Student: The site on large ribosomal subunit protein bL27 has a loop glutamate that both domains of this antibody Fv reach. How does the interface fit around it?

Target: MKLYGGQAAIAGNIIVRQRGTKFWPGEGVGMGKDHTIFATTDGAVKFHKGLKNRTFISVLPVAEAAE

Starting Fv: VH: QVQLVQSGAEVKKPGASVKVSCKASGYNFLRHLINWMRQAPGQGLEWMGWIFPKIGRATYADKFQGRVTFTLDTSISTAYMELSRLRSDDTAVYYCARMSKIYGRDIIAYWGQGTLVTVSS VL: DVVMTQSPLSLPVTLGQPASISCRSSQSLVYLEGYNKLHWYLQKPGQSPQLLIYLASKRASGVPDRFSGSGSGTDFTLKISRVEAEDVGVYYCMQSVEPPYTFGQGTKLEIK

Computed backbone of the complex, before any changes:
Amino acid sequence: MKLYGGQAAIAGNIIVRQRGTKFWPGEGVGMGKDHTIFATTDGAVKFHKGLKNRTFISVLPVAEAAE
Amino acid sequence: QVQLVQSGAEVKKPGASVKVSCKASGYNFLRHLINWMRQAPGQGLEWMGWIFPKIGRATYADKFQGRVTFTLDTSISTAYMELSRLRSDDTAVYYCARMSKIYGRDIIAYWGQGTLVTVSS
Amino acid sequence: DVVMTQSPLSLPVTLGQPASISCRSSQSLVYLEGYNKLHWYLQKPGQSPQLLIYLASKRASGVPDRFSGSGSGTDFTLKISRVEAEDVGVYYCMQSVEPPYTFGQGTKLEIK
Repeated sequence: MKLYGGQAAIAGNIIVRQRGTKFWPGEGVGMGKDHTIFATTDGAVKFHKGLKNRTFISVLPVAEAAE
Repeated sequence: QVQLVQSGAEVKKPGASVKVSCKASGYNFLRHLINWMRQAPGQGLEWMGWIFPKIGRATYADKFQGRVTFTLDTSISTAYMELSRLRSDDTAVYYCARMSKIYGRDIIAYWGQGTLVTVSS
Repeated sequence: DVVMTQSPLSLPVTLGQPASISCRSSQSLVYLEGYNKLHWYLQKPGQSPQLLIYLASKRASGVPDRFSGSGSGTDFTLKISRVEAEDVGVYYCMQSVEPPYTFGQGTKLEIK
């Protein structure tokens, strides 16, 4: 389990497994129908508040790059 | 060069299922999300969801949850969209599109040519 | 769902004249690090959509500099400084702040 801010993630990593939506998907992540949140990009994990005071998990790139 | 080539047009009856393929080339298939959109005749665009090939996990728009399934064959760099229990209002051109990472952000950038699915009684 | 509203829906333009398309969202599209997650696409007749502008104001590769995007928050504009015949088609704005990603209704640009 890796539930702290600033931790590095690699695309494909599982960030959190949950039974409900305690955490919501932000940028750079996806959420499956089992509510598992996984990284879709490489970067740093960030926990942040969003709409309805929900806690979101994002993965943000640590450096700018163009494809 | 990035290219997405979709399967040909299909005609289906209500109640059937359709499976549209999207063959990717010119990039590492595992690294980039594949989105699916559709466009009914004379209408705007509607996002259906995406799949991440590296881990085979998908996110579906709520409207399609339970009727659509995204799958992959990574050995031939191909994504599939299967829509079940077809209705006449599912008649549309279906598109796959690849995300590109620009400034580390996922942007829908490369589109397949579209696949017309006609559902008629 | 985030509702995206475009105006006008039909835009006849004289060749060589400027064109402007508005896109409004039902909630702010400003996301982490201040980026506006608003993108513009052009669908030329008989073609797939193609990316024109990403992150509100950045031109995609190969897009002429007569296309520009502006705006922030909930109010965005696409401008074409001098319309050319190849610019004919339907323009869509799209938000990628939260799933489901949603498109505006489209603006059909025609040469009159």

Tutor: Numbering each chain sequentially, that is target E27, which forms salt bridges with VH R105 and VL K37. VH W50, F52, I55 and R57 gather around target F38, while VL L32 lies against target K46, H48 and L60. All structures and binding effects here are computed and would need testing by experiment.

Student: What does VH L33D+I55V+R105H do?

Tutor: It is predicted to destabilize the complex greatly. In the parent sequence, VH L33 touches target T40, I55 covers target G12 and F38, and R105 pairs with target E27. The variant has no reliable pose, so lost packing and charge pairing are only possible explanations. We keep the starting sequence.

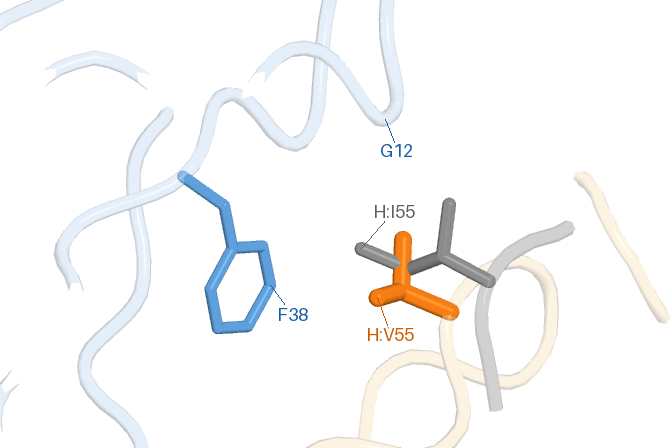
VH I55V near target G12 and F38, with the old side chain gray, the new one orange and target residues blue. The close-ups each come from a single predicted structure, whose polar contacts are dashed; the description keeps to bonds found in a majority of the models.

Student: And VL Y31M, in CDR-L1?

Tutor: Predicted affinity is higher. The tyrosine packs against target G26, E27 and H48 and hydrogen-bonds to the E27 backbone; methionine keeps only the E27 packing. Meanwhile VH R57 gains contact with target T36, and VH R105 shifts its packing from target E27 to P61. Perhaps the flexible side chain lets the loops settle differently. This becomes the parent sequence.

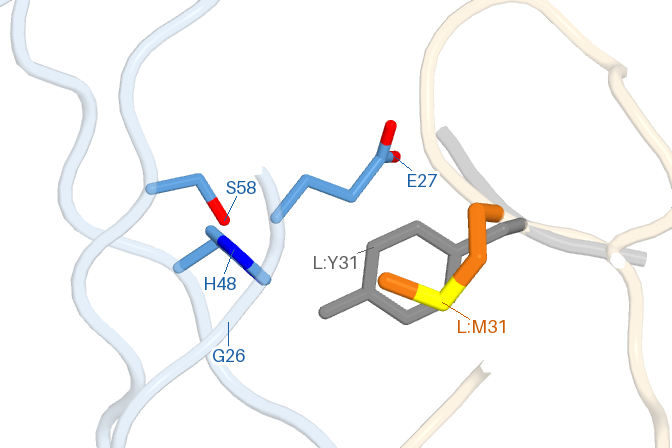
VL Y31M with target G26, E27, H48 and S58.

Student: What about VH K101Y, in CDR-H3?

Tutor: The calculation strongly disfavors it. Both residues hydrogen-bond to the backbone of target T40, but tyrosine loses the lysine's packing against target T41. The recently gained contacts with target T36 and P61 also disappear, suggesting that the rigid ring fits poorly in this setting. Lysine stays.

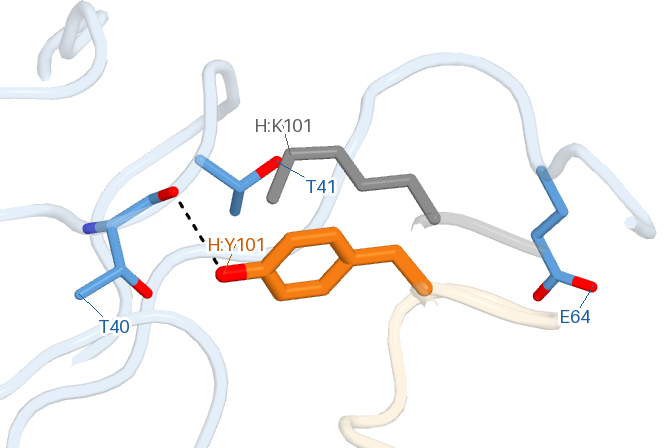
VH K101Y with target T40, T41 and E64.

Student: How does VH R98S + VL L32I+S96N fare?

Tutor: The modelled interface improves, and all three mutations enter the parent sequence. VL I32 keeps leucine's packing against target H48 and L60 and adds K46, though a backbone hydrogen bond to target E27 goes. VH R105 moves its packing from target P61 back to E27, VL M31 gains target G26, and VH R57 loses target T36. VH 98 and VL 96 make no lasting target contact before or after, but could shape the loops, so isoleucine cannot take sole credit.

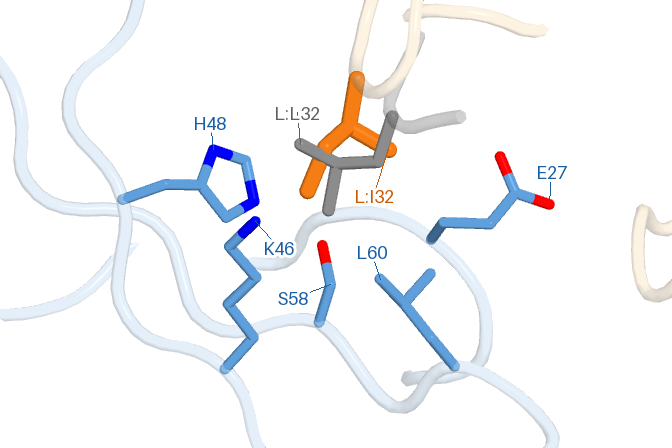
VL L32I with target E27, K46, H48, S58 and L60.

Student: What happens with VH R105K + VL Q27W+I32G?

Tutor: Predicted affinity is much lower, so the parent sequence stands. VH K105 still meets target E27, but VL W27 trades packing on target L51 for a glancing contact with K52. VL G32, lacking a side chain, gives up target K46, H48 and L60 and merely brushes K49. New polar contacts, including a salt bridge from VL E33 to target K46, apparently cannot make up for the lost packing.

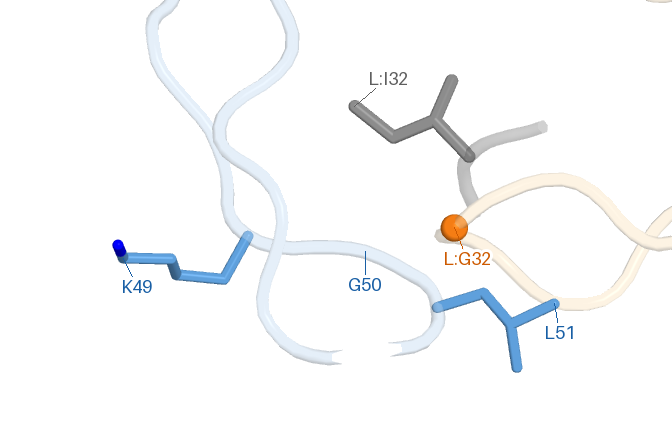
VL I32G with target K49, G50 and L51, the old binder overlaid on the new pose.

Student: And VH R31G+G104P + VL M31Y?

Tutor: The modelled interface deteriorates sharply, and the design is dropped. VL Y31 regains target H48 and the hydrogen bond to the E27 backbone, but VH G31 loses the arginine's salt bridge to target D42. VH P104 loses glycine's faint contacts with target E27 and P61, and may constrain CDR-H3 awkwardly.

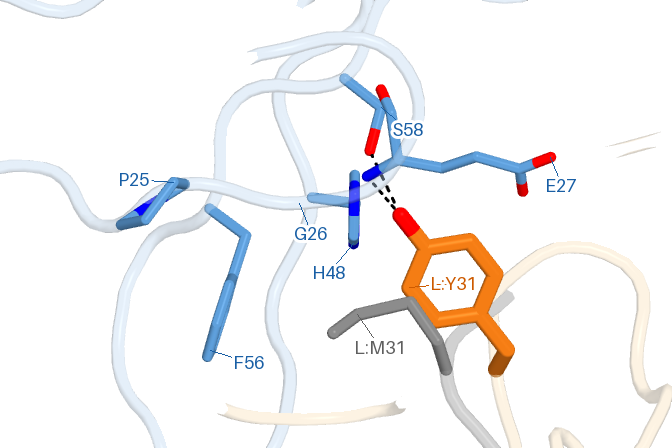
VL M31Y with target P25, G26, E27, H48, F56 and S58.

Student: What comes of VH I55K+G104P+R105T?

Tutor: It is heavily disfavored by the calculation and is not kept. No dependable pose emerges. I infer that a charge suits target G12 and F38 less well than isoleucine does, and that threonine is too short to replace arginine against target E27.

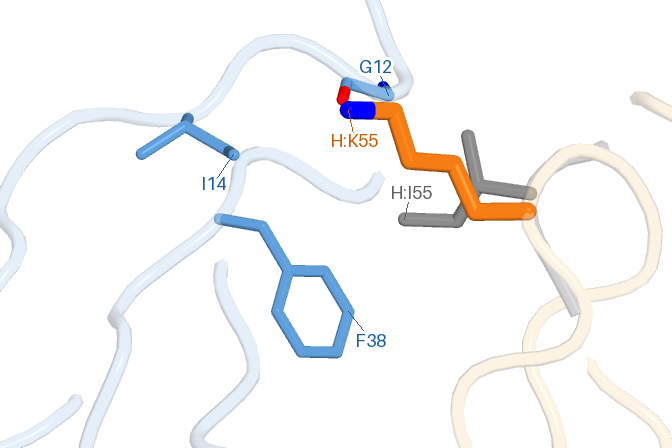
VH I55K with target G12, I14 and F38, the variant overlaid on the earlier pose.

Student: What does VH D106A do alone?

Tutor: It is predicted to destabilize the complex severely, so aspartate stays. VH D106 hydrogen-bonds through its backbone to target E27, whereas the variant cannot be placed with confidence. Alanine has the same backbone, so that contact does not explain the result.

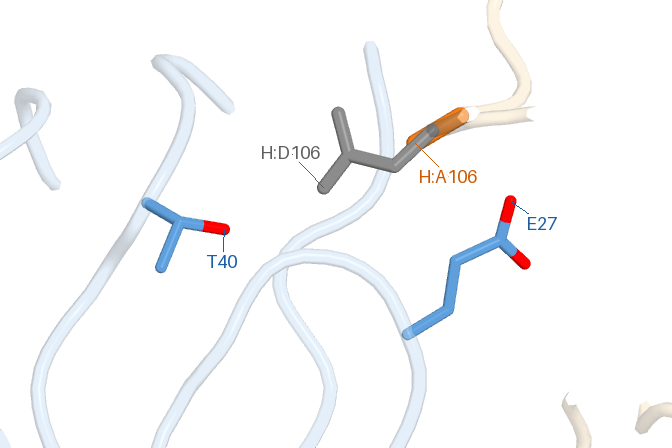
VH D106A with target E27 and T40.

Student: And VH R57H+K101Y+D106A?

Tutor: This combination is predicted to stabilize the complex and becomes the parent sequence. In CDR-H2, H57 still packs against target F38, losing arginine's salt bridge to target D34 but also its closeness to the positive target R17. VH Y101 hydrogen-bonds to target T40 and now retains the T41 packing, and VH A106 keeps the backbone bond to target E27. VH T59 loses its hydrogen bond to the backbone of target M31.

Relief of charge repulsion may help, but R57H is never tested alone. Since K101Y and D106A are each disfavored singly, their effects appear to depend on the surrounding sequence.

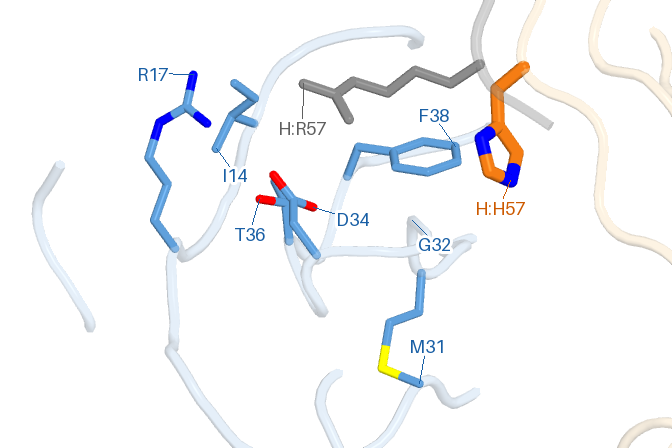
VH R57H with nearby target residues, including R17, D34, T36 and F38.

Student: How about VH F52L+H57Y+Y101Q?

Tutor: Predicted affinity falls steeply, and the parent sequence is unchanged. The mutations replace rings that meet the target: VH F52 at A11 and T40, H57 at F38, and Y101 at T40 and T41. Their shapes may matter, but there is no trustworthy pose to show the new contacts.

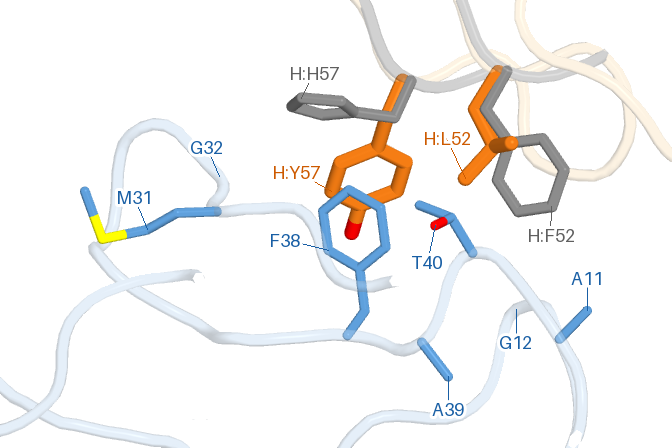
VH F52L+H57Y overlaid on the earlier pose, with target residues including A11, F38 and T40.

Student: What is the result for VH L33D+R105Y + VL M31I?

Tutor: The calculation disfavors it by a wide margin, and it is set aside with its binding geometry uncertain. Aspartate would put a charge where VH L33 packs against target T40, which could be costly to bury. The other mutations both alter residues that touch target E27.

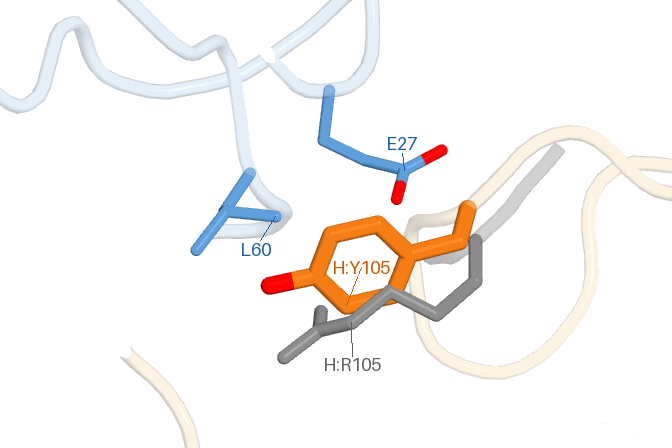
VH R105Y overlaid on the earlier pose, with target E27 and L60.

Student: And VH T59K+R105L + VL M31Y?

Tutor: Predicted affinity is far below that of the parent sequence, which we retain. VH T59 only grazes target M31, while VH R105 and VL M31 both lie against target E27. Leucine removes a positive charge beside that glutamate, a plausible cost, although no convincing pose confirms it.

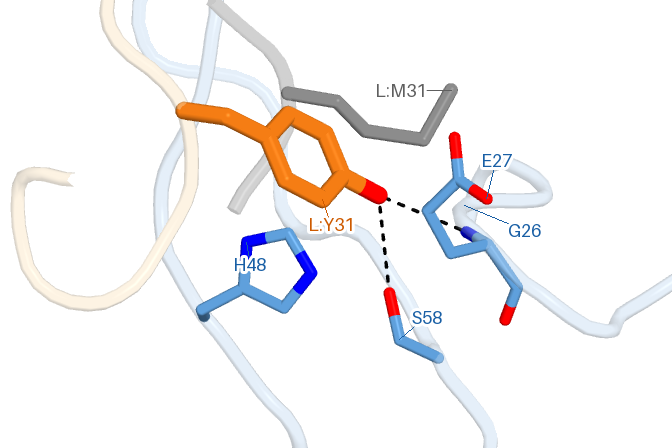
VL M31Y with target G26, E27, H48 and S58.

Student: What about VH T59S + VL K37L+E98R?

Tutor: A large destabilization is predicted, so none of these carries forward. VH T59 and VL E98 have little or no target contact, but VL K37 packs against target E27 and forms a salt bridge that leucine cannot make. That loss is my suspect, though it is not isolated and the new contacts are unresolved.

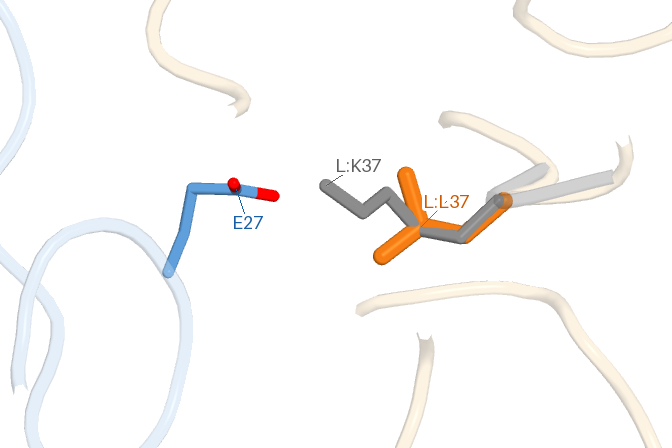
VL K37L overlaid on the earlier pose, with target E27.

Student: How does VH K54V+I55M + VL I32Q compare?

Tutor: The modelled interface deteriorates badly, leaving no well-defined pose, and the parent sequence stays. Valine cannot reproduce the hydrogen bond from VH K54 to the backbone of target A11. Methionine changes the shape facing target G12 and F38, and glutamine brings a polar group to the packing site at target K46, H48 and L60. Any of these could contribute.

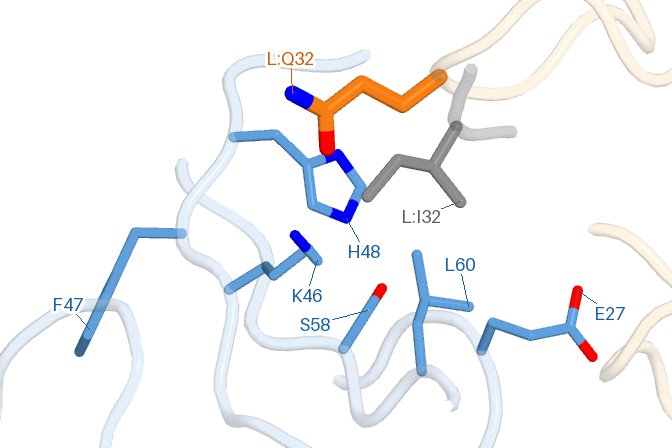
VL I32Q overlaid on the earlier pose, with target residues including K46, H48 and L60.

Student: And VH I55L+Y101N + VL E98M?

Tutor: It is strongly disfavored by the calculation and is discarded. The variant's placement is uncertain, but leucine branches differently from the isoleucine against target G12 and F38, and asparagine may not reach target T40 and T41 as tyrosine does. VL E98 has no persistent target contact to lose.

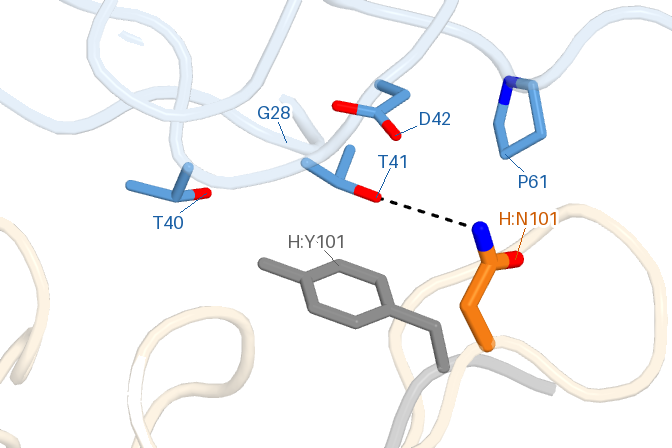
VH Y101N with target G28, T40, T41, D42 and P61.

Student: What does VH R31G+I55K+R105T give?

Tutor: Much lower predicted affinity, so the parent sequence holds. It removes the arginines that meet target D42 and E27 and puts lysine where isoleucine covers target G12 and F38. Positive charge thus leaves acidic partners for a nonpolar patch, probably a poor trade, though there is no reliable pose to check.

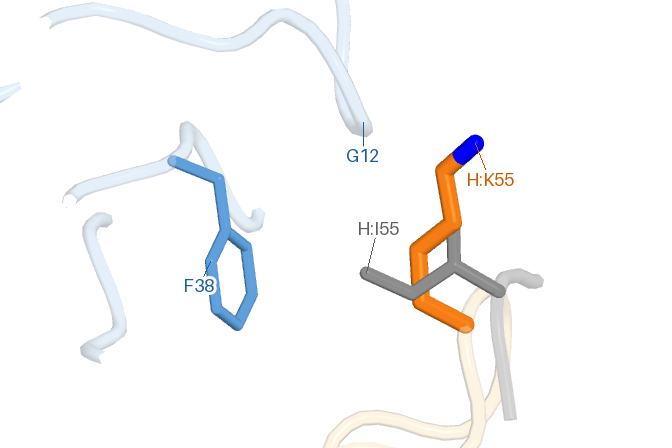
VH I55K with target G12 and F38.

Student: Which design comes out best overall?

Tutor: The one carrying VH R57H+R98S+K101Y+D106A and VL Y31M+L32I+S96N. Its predicted affinity is far higher than the starting design's, and its interface is modelled with moderate confidence.

Final Fv: VH: QVQLVQSGAEVKKPGASVKVSCKASGYNFLRHLINWMRQAPGQGLEWMGWIFPKIGHATYADKFQGRVTFTLDTSISTAYMELSRLRSDDTAVYYCASMSYIYGRAIIAYWGQGTLVTVSS VL: DVVMTQSPLSLPVTLGQPASISCRSSQSLVMIEGYNKLHWYLQKPGQSPQLLIYLASKRASGVPDRFSGSGSGTDFTLKISRVEAEDVGVYYCMQNVEPPYTFGQGTKLEIK

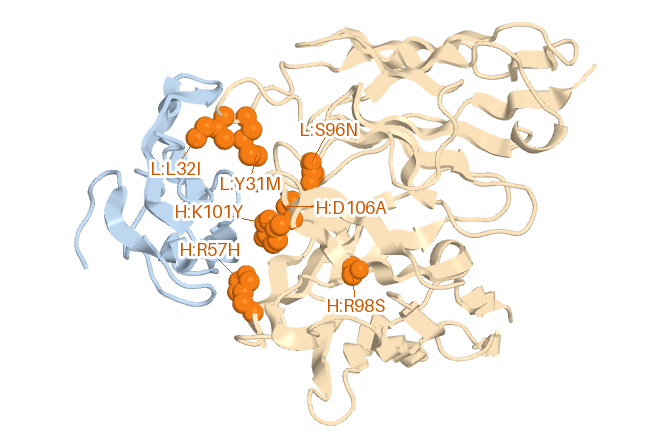
The whole final complex, with the target pale blue, the binder pale orange and side chains that differ from the start as orange spheres.

Student: So what does this target want from a binder?

Tutor: The predictions favor positive side chains near its acidic loop residues: VL K37 and VH R105 at target E27, and VH R31 at target D42. Target E27 also takes packing from the flexible VL M31 and a backbone hydrogen bond from VH A106.

Across target A11, G12, F38 and T40, they favor nonpolar and aromatic side chains, supplied by VH L33, W50, F52, I55 and H57, with hydrogen bonds from VH K54 and Y101. A branched nonpolar residue at VL 32 suits target K46, H48 and L60, and VL Q27 covers target L51.

They disfavor designs that put charge at VH 33 or 55, place glycine or glutamine at VL 32, or replace VH R105 or VL K37. Those warnings come from combined mutations, so individual blame is uncertain. And as VH 101 and 106 show, a mutation disfavored alone can still belong to a favored combination.